# Side-chain swaps in a minibinder against ribosomal protein uL23

A tryptophan, the only one in the target, lies on a strand within the site studied here. The target is large ribosomal subunit protein uL23 from Planctomycetota, possibly a single domain of it, and the binder was a three-helix design of 79 residues.

Target sequence: MEPTTVIKMPIITEKVTAASEFNQYAFHVDHRATRTDVKKAIEAIYGVTVVAVRTQVRQERDRTYKYGKTLGKTWKRAMVRVAEGQKIELF

Starting binder: PSRAERLRMRVFEAFAAEVEEVEDPDEEEAYQDQQLKFYMIIEAAENGELDMDLVERGIMEDFERFAERRRAIRAAKRQ

The predicted pose of the binder on its target:
Amino acid sequence: MEPTTVIKMPIITEKVTAASEFNQYAFHVDHRATRTDVKKAIEAIYGVTVVAVRTQVRQERDRTYKYGKTLGKTWKRAMVRVAEGQKIELF
Amino acid sequence: PSRAERLRMRVFEAFAAEVEEVEDPDEEEAYQDQQLKFYMIIEAAENGELDMDLVERGIMEDFERFAERRRAIRAAKRQ
């Protein structure tokens, strides 16, 4: 699966705090993407080494907004940890 | 970049600025969840499911209401 099909958008992560030093990043990914697909895509796009990937499936219900209605969808979020000393530049 | 891409970047930047001082992992997750919802809204507008003009005008207002709610929750916890 092409890297740009796998990785849809970065999701914010907190600035590093005293309690957090894991170099973790979050991404909205294609719901079909495996952890291996995510690893390969991140490494190809950003040129970093990925040491761990976890995924979560999110179920959103139908919603009514002031600007219209949306149909419920299944979304996948990937949590990616990169090798120590490396960073992903999101901008 | 497309209208949708610019709007996604604007949303990302707004969330990044808002969470800059957040240290609570549970609070970070709440912001991440809401950000994903906004991406879904933008995608729906991009696909013609929602009106892009209305989304552009309304999404930052919705963000500000969300952010104010989160700030109030945090302030109440510190009491």

Every structure and outcome below came from computation, and none was measured in an assay.

Candidate 1 carried E28M. In helix 2 of the binder, E28 lay against target T13 and E14 and hydrogen-bonded to the E14 backbone. The mutation boosted predicted affinity and was kept. Methionine held both packing contacts without the hydrogen bond, while binder E29 lost its salt bridge to target R58. Removing a negative charge from beside E14 probably outweighed these losses.

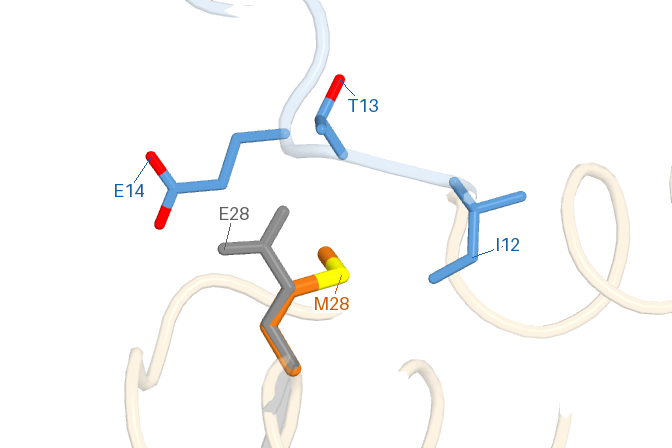
E28M near target I12, T13 and E14, with the old side chain gray, the new one orange and target residues blue. The close-ups each come from a single predicted structure, whose polar contacts are dashed; the description keeps to bonds found in a majority of the models.

Candidate 2 carried E61D, shortening a helix 3 side chain that formed a salt bridge with target K66. With this swap, the binder was expected to track the best design so far closely, and it was not adopted. Aspartate made no lasting contact, although the backbone of binder I59 gained a hydrogen bond to target Y67. The bridge seemed dispensable, perhaps because binder D62 also paired with K66.

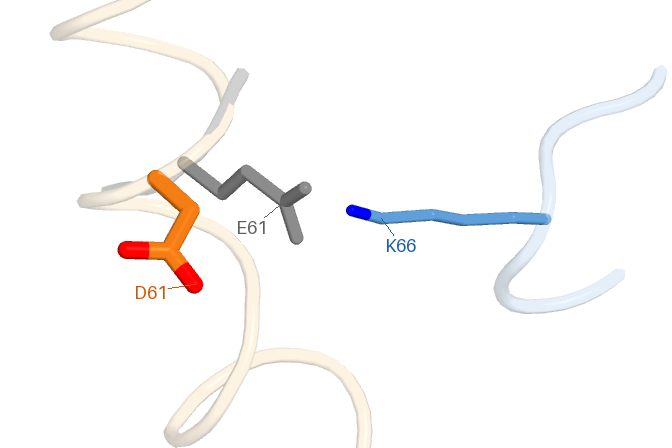
E61D beside target K66.

Candidate 3 carried D62M. Besides pairing with target K66, this helix 3 aspartate hydrogen-bonded to target Y67. The variant was predicted to bind far less strongly than the best design so far and was dropped. No reliable binding arrangement emerged. Methionine could replace neither polar interaction, which suggested that the carboxylate helped anchor this loop of the target.

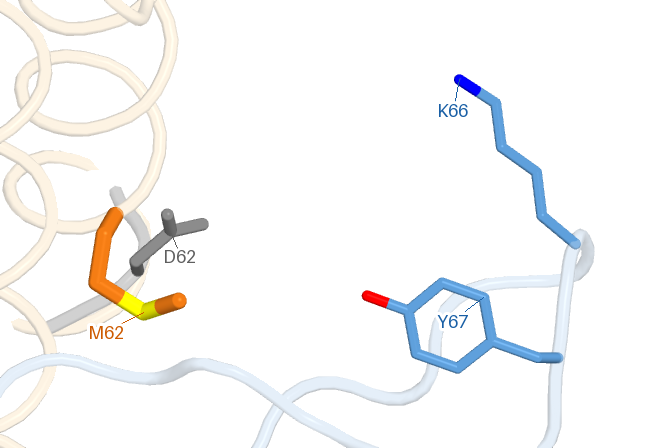
D62M beside target K66 and Y67.

Candidate 4 carried L36T, at a helix 2 position that rested on target H28. When introduced, the swap greatly improved modelled binding, and it was carried forward. Threonine packed against target W75. Binder E29 regained its bridge to target R58, and binder K37 and Y39 reached target E60 and I11, respectively, though binder Q32 lost a hydrogen bond to target R77. The smaller side chain may have let the helix settle more closely against the strands.

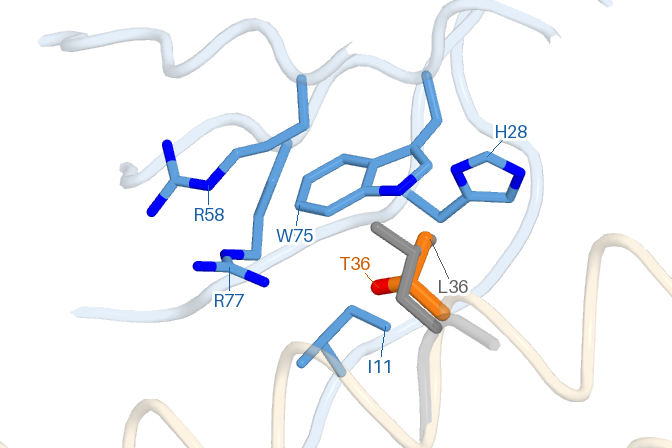
L36T among target I11, H28, R58, W75 and R77.

Candidate 5 tried E61D on the updated design, where binder E61 still paired with target K66. Given this swap, the model expected essentially unaltered binding, so glutamate stayed. Aspartate again had no steady partner, reinforcing the inference that this bridge contributed little.

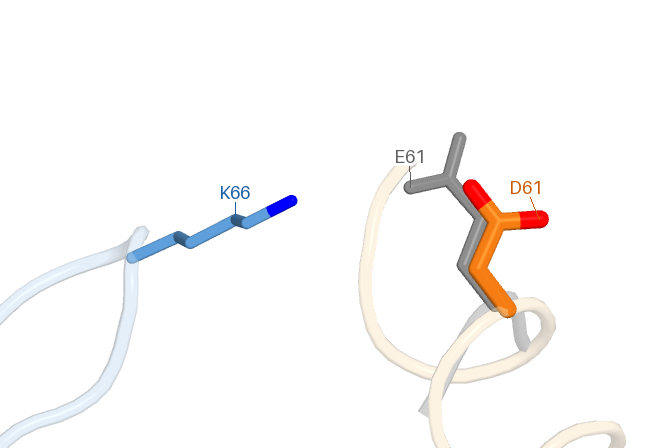
E61D and target K66.

Candidate 6 carried R8H+Y31M. Binder R8, in helix 1, packed against target M9, while Y31, in helix 2, only grazed target I12. The pair severely compromised predicted affinity and was discarded. Both new residues kept similar contacts, but binder M28 lost target T13 and binder Y39 lost target I11, while backbone hydrogen bonds appeared to target K15 and Y67. The binder may have shifted, but neither swap could be blamed individually.

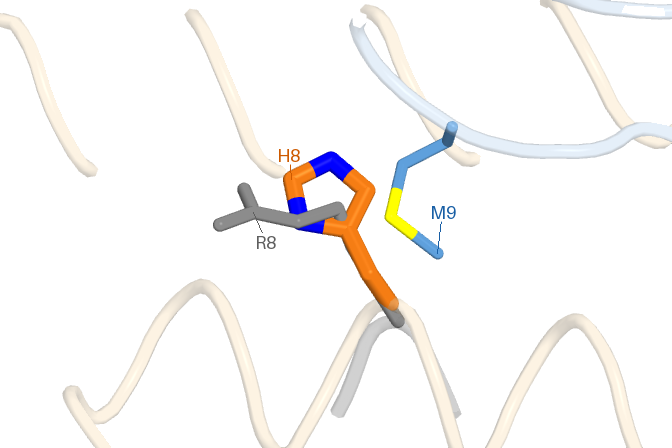
R8H beside target M9.

Candidate 7 carried M28T+D62Y. Binder M28 lay on target T13 and E14, and binder D62 engaged target K66 and Y67. With both swaps included, the binder was expected to fall far short of the best design so far, and neither was kept. The model could not place it with confidence. Loss of the carboxylate was a plausible cause, as in candidate 3, although M28T may have contributed.

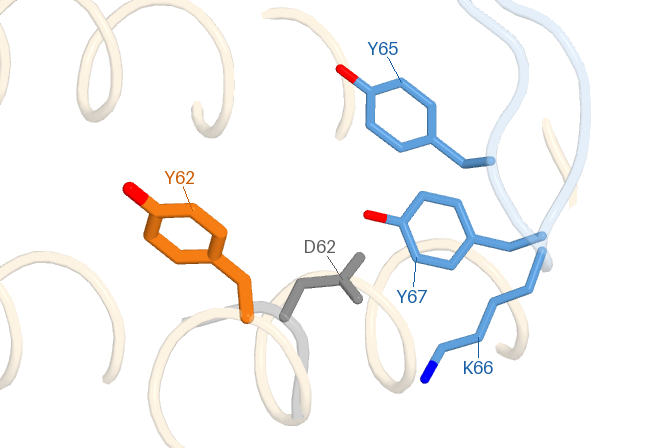
D62Y near target Y65, K66 and Y67, with the variant laid onto the earlier design's pose.

Candidate 8 carried R8L, replacing only the binder arginine that lay against target M9. The variant appeared in the model to bind less strongly than the best design so far and was set aside. Leucine still touched M9. New contacts included a hydrogen bond from binder T36 to target H28, but binder Y39 lost its hold on target I11 and the P10 backbone, and binder K37 left target E60. Hydrophobic contact with M9 was apparently not all that arginine supplied.

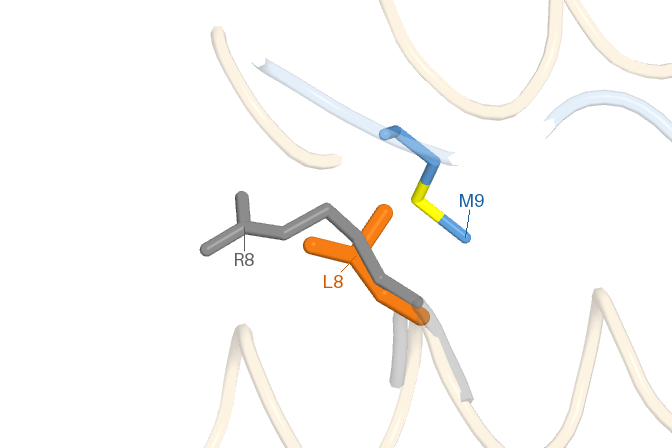
R8L beside target M9.

Candidate 9 carried G58W, at a helix 3 glycine that barely reached target K66 and Y67. Once introduced, the swap sharply impaired predicted binding and was rejected. No dependable model of the complex resulted. The bulky indole probably found no room where the target loop approached the helix.

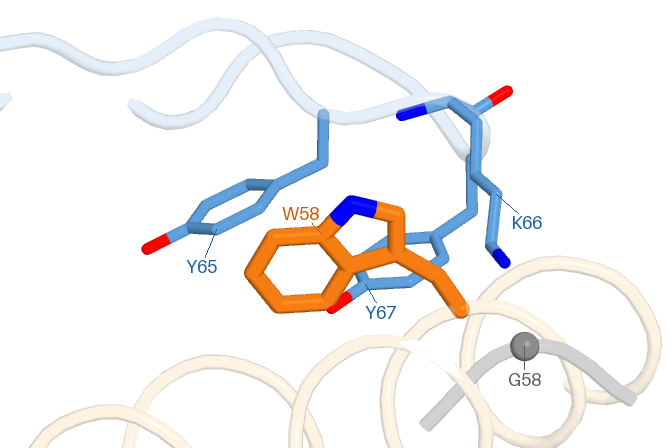
G58W near target Y65, K66 and Y67, with the variant laid onto the earlier design's pose.

Candidate 10 carried D33M+K37N in helix 2. Binder D33 packed on target W75 and formed a salt bridge with R77, while binder K37 lay against target E60, near the like charge of R63. Given these swaps, the model expected greatly diminished binding, and both were dropped. The replacements only brushed the target. Binder E29 and Q32 picked up R77, but several contacts farther away disappeared. Losing the aspartate beside R77 may have mattered, though the swaps were not tested separately.

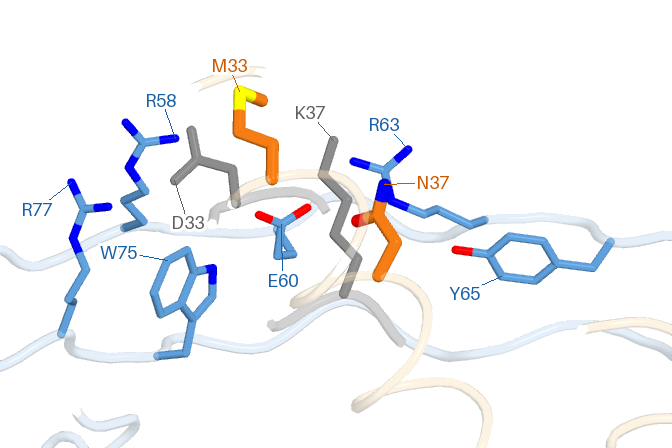
D33M+K37N among target R58, E60, R63, Y65, W75 and R77.

Candidate 11 carried F12Y+I59L. Binder F12, in helix 1, packed on target P10, I11, I12 and F91, whereas I59, in helix 3, scarcely touched target Y67. The pair raised predicted affinity and was carried forward. Tyrosine kept the contacts with P10, I12 and F91, and leucine remained marginal. Binder Q35 replaced Y39 as the hydrogen-bond partner of the target P10 backbone. These small changes did not explain the gain or assign it to either swap.

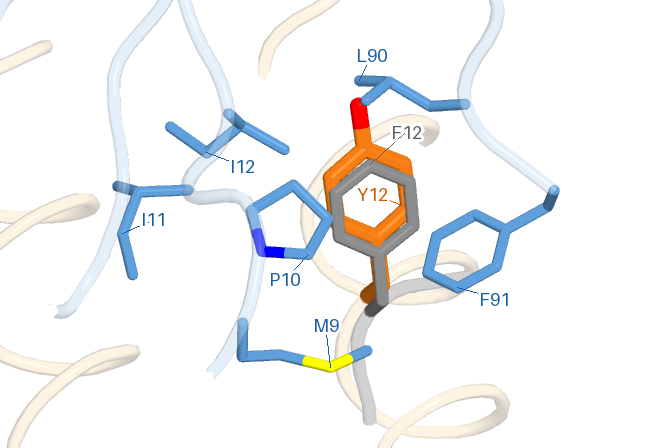
F12Y among target M9, P10, I11, I12, L90 and F91.

Candidate 12 carried V19A, trimming a helix 1 side chain that rested on target I12. With alanine there, the binder was expected to stay level with the best design so far, so valine remained. Alanine hardly reached I12, but binder M28 now packed against it, possibly making up the difference.

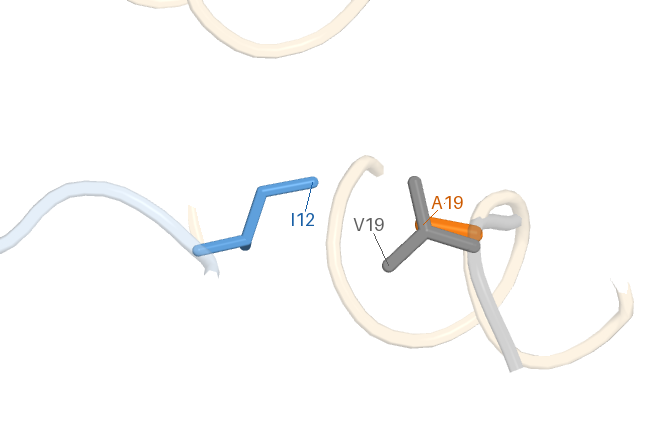
V19A beside target I12.

Candidate 13 carried E20S, at a binder loop position with no persistent target contact. The variant was predicted to bind about as strongly as the best design so far and was not retained. Serine likewise had no partner, consistent with a position outside the interface, although binder Q32 gained packing against target R77.

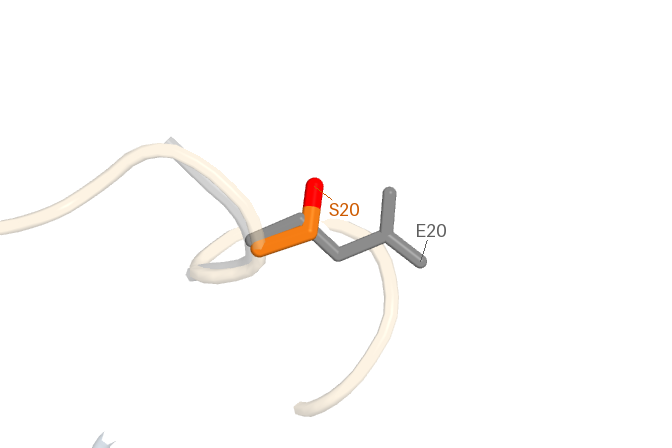
E20S, with no target residue close enough to be drawn.

Candidate 14 carried Q32E. This helix 2 glutamine packed on target I11 and hydrogen-bonded to the I12 backbone. When introduced, the swap badly impaired modelled binding and was discarded. Glutamate gave up both contacts for a salt bridge with target R77, while binder D33 lost its own bridge to R77 and binder E29 lost target R58. The new charge probably competed with its neighbors, and unlike the amide it could not donate a hydrogen bond.

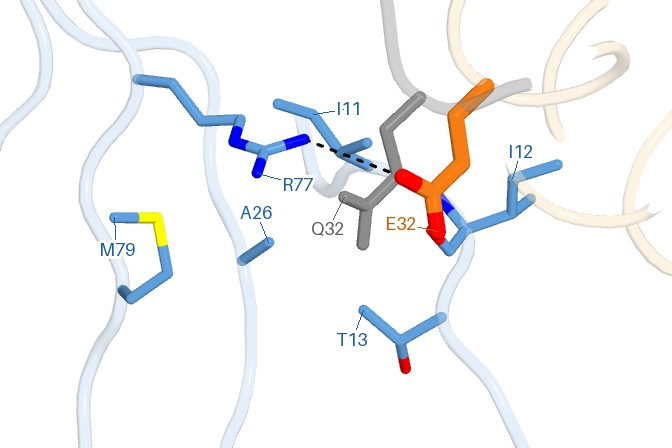
Q32E among target I11, I12, T13, A26, R77 and M79.

Candidate 15 carried Q35Y+E43D in helix 2. Binder Q35 packed on target I11 and hydrogen-bonded to the backbone of P10 and I12, while binder E43 paired with target K8. Given both swaps, the model expected much weaker binding, and neither was kept. It found no convincing placement for the binder. Tyrosine was unlikely to reproduce the amide's hydrogen bonds, and aspartate may have fallen short of K8, but the two effects could not be separated.

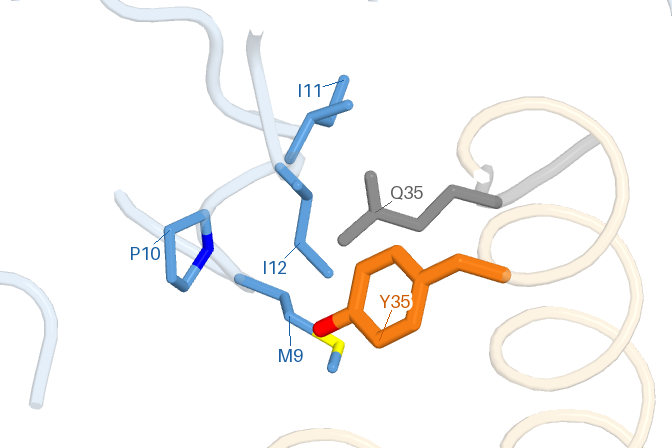
Q35Y near target M9, P10, I11 and I12.

Candidate 16 carried Q32V+I41P in helix 2. Binder Q32 held target I11 and the I12 backbone, and binder I41 packed on target Y65 and Y67. The mutations heavily compromised predicted affinity and were dropped. The binder's position became uncertain. Valine lacks a hydrogen-bonding side chain and proline tends to break helices, so either could have been responsible.

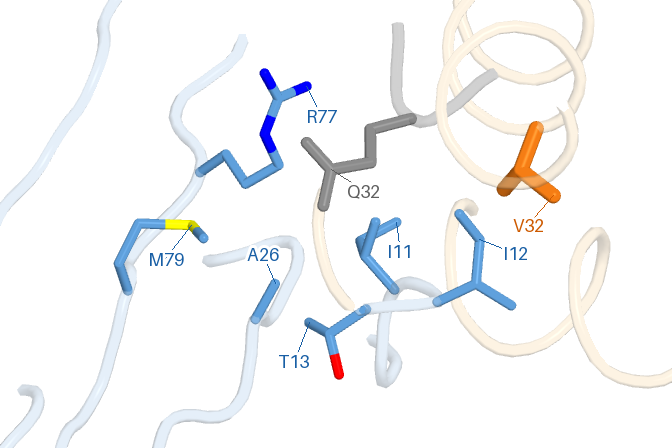
Q32V near target I11, I12, T13, A26, R77 and M79, with the variant laid onto the earlier design's pose.

Candidate 17 carried R8P, replacing the helix 1 arginine that packed on target M9. With proline there, the binder was expected to trail the best design so far by a wide margin, and arginine stayed. Proline still touched M9, while binder T36 lost target H28 and a few contacts formed elsewhere. Proline may have distorted the helix. However, every replacement at this position had kept the M9 contact in a design that fared worse, so that contact did not explain the preference for arginine.

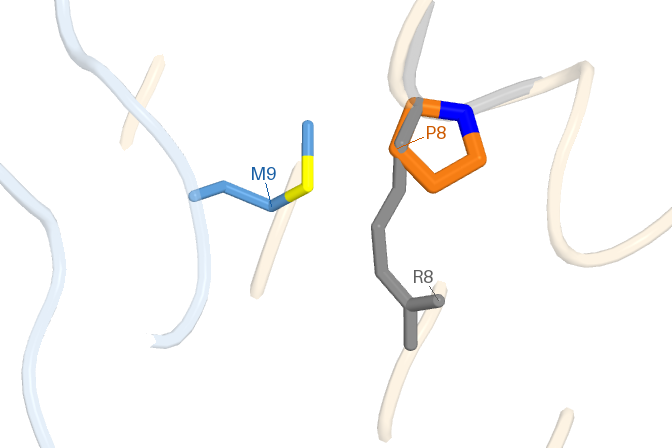
R8P beside target M9.

The best design overall was candidate 11, which combined F12Y+E28M+L36T+I59L. Its interface was modelled with confidence, and its predicted binding was far better than that of the starting design.

Final binder: PSRAERLRMRVYEAFAAEVEEVEDPDEMEAYQDQQTKFYMIIEAAENGELDMDLVERGLMEDFERFAERRRAIRAAKRQ

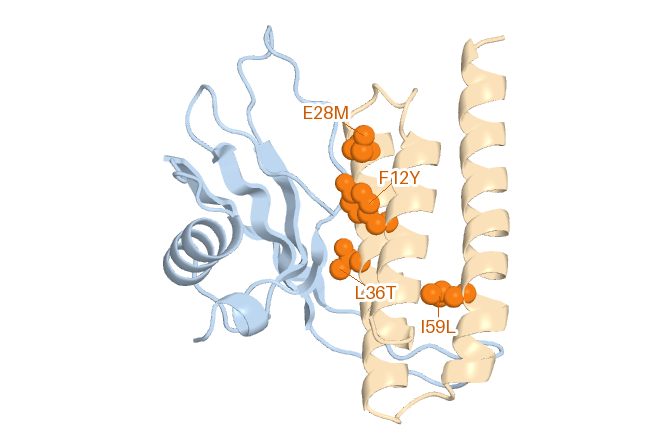
The final complex, with the target pale blue, the binder pale orange and side chains that differ from the start shown as orange spheres.

For this target, the predictions favored an interface centered on helix 2 of the binder. They favored glutamines at 32 and 35 to hydrogen-bond with the target backbone at P10 and I12, a compact threonine at 36 against target H28 and W75, and an uncharged methionine at 28 beside target E14. Acidic residues at 29 and 33 met target R58 and R77. On either side, the best models placed an aromatic residue at 12 against target P10, I12 and F91, kept arginine at 8, and used aspartate at 62 to hold target K66 and Y67. Binder positions 19, 20 and 61 tolerated the smaller residues tried. The predictions argued against a negative charge at 32, a bulky residue at 58, loss of the carboxylate at 62, and proline within the contacting helices.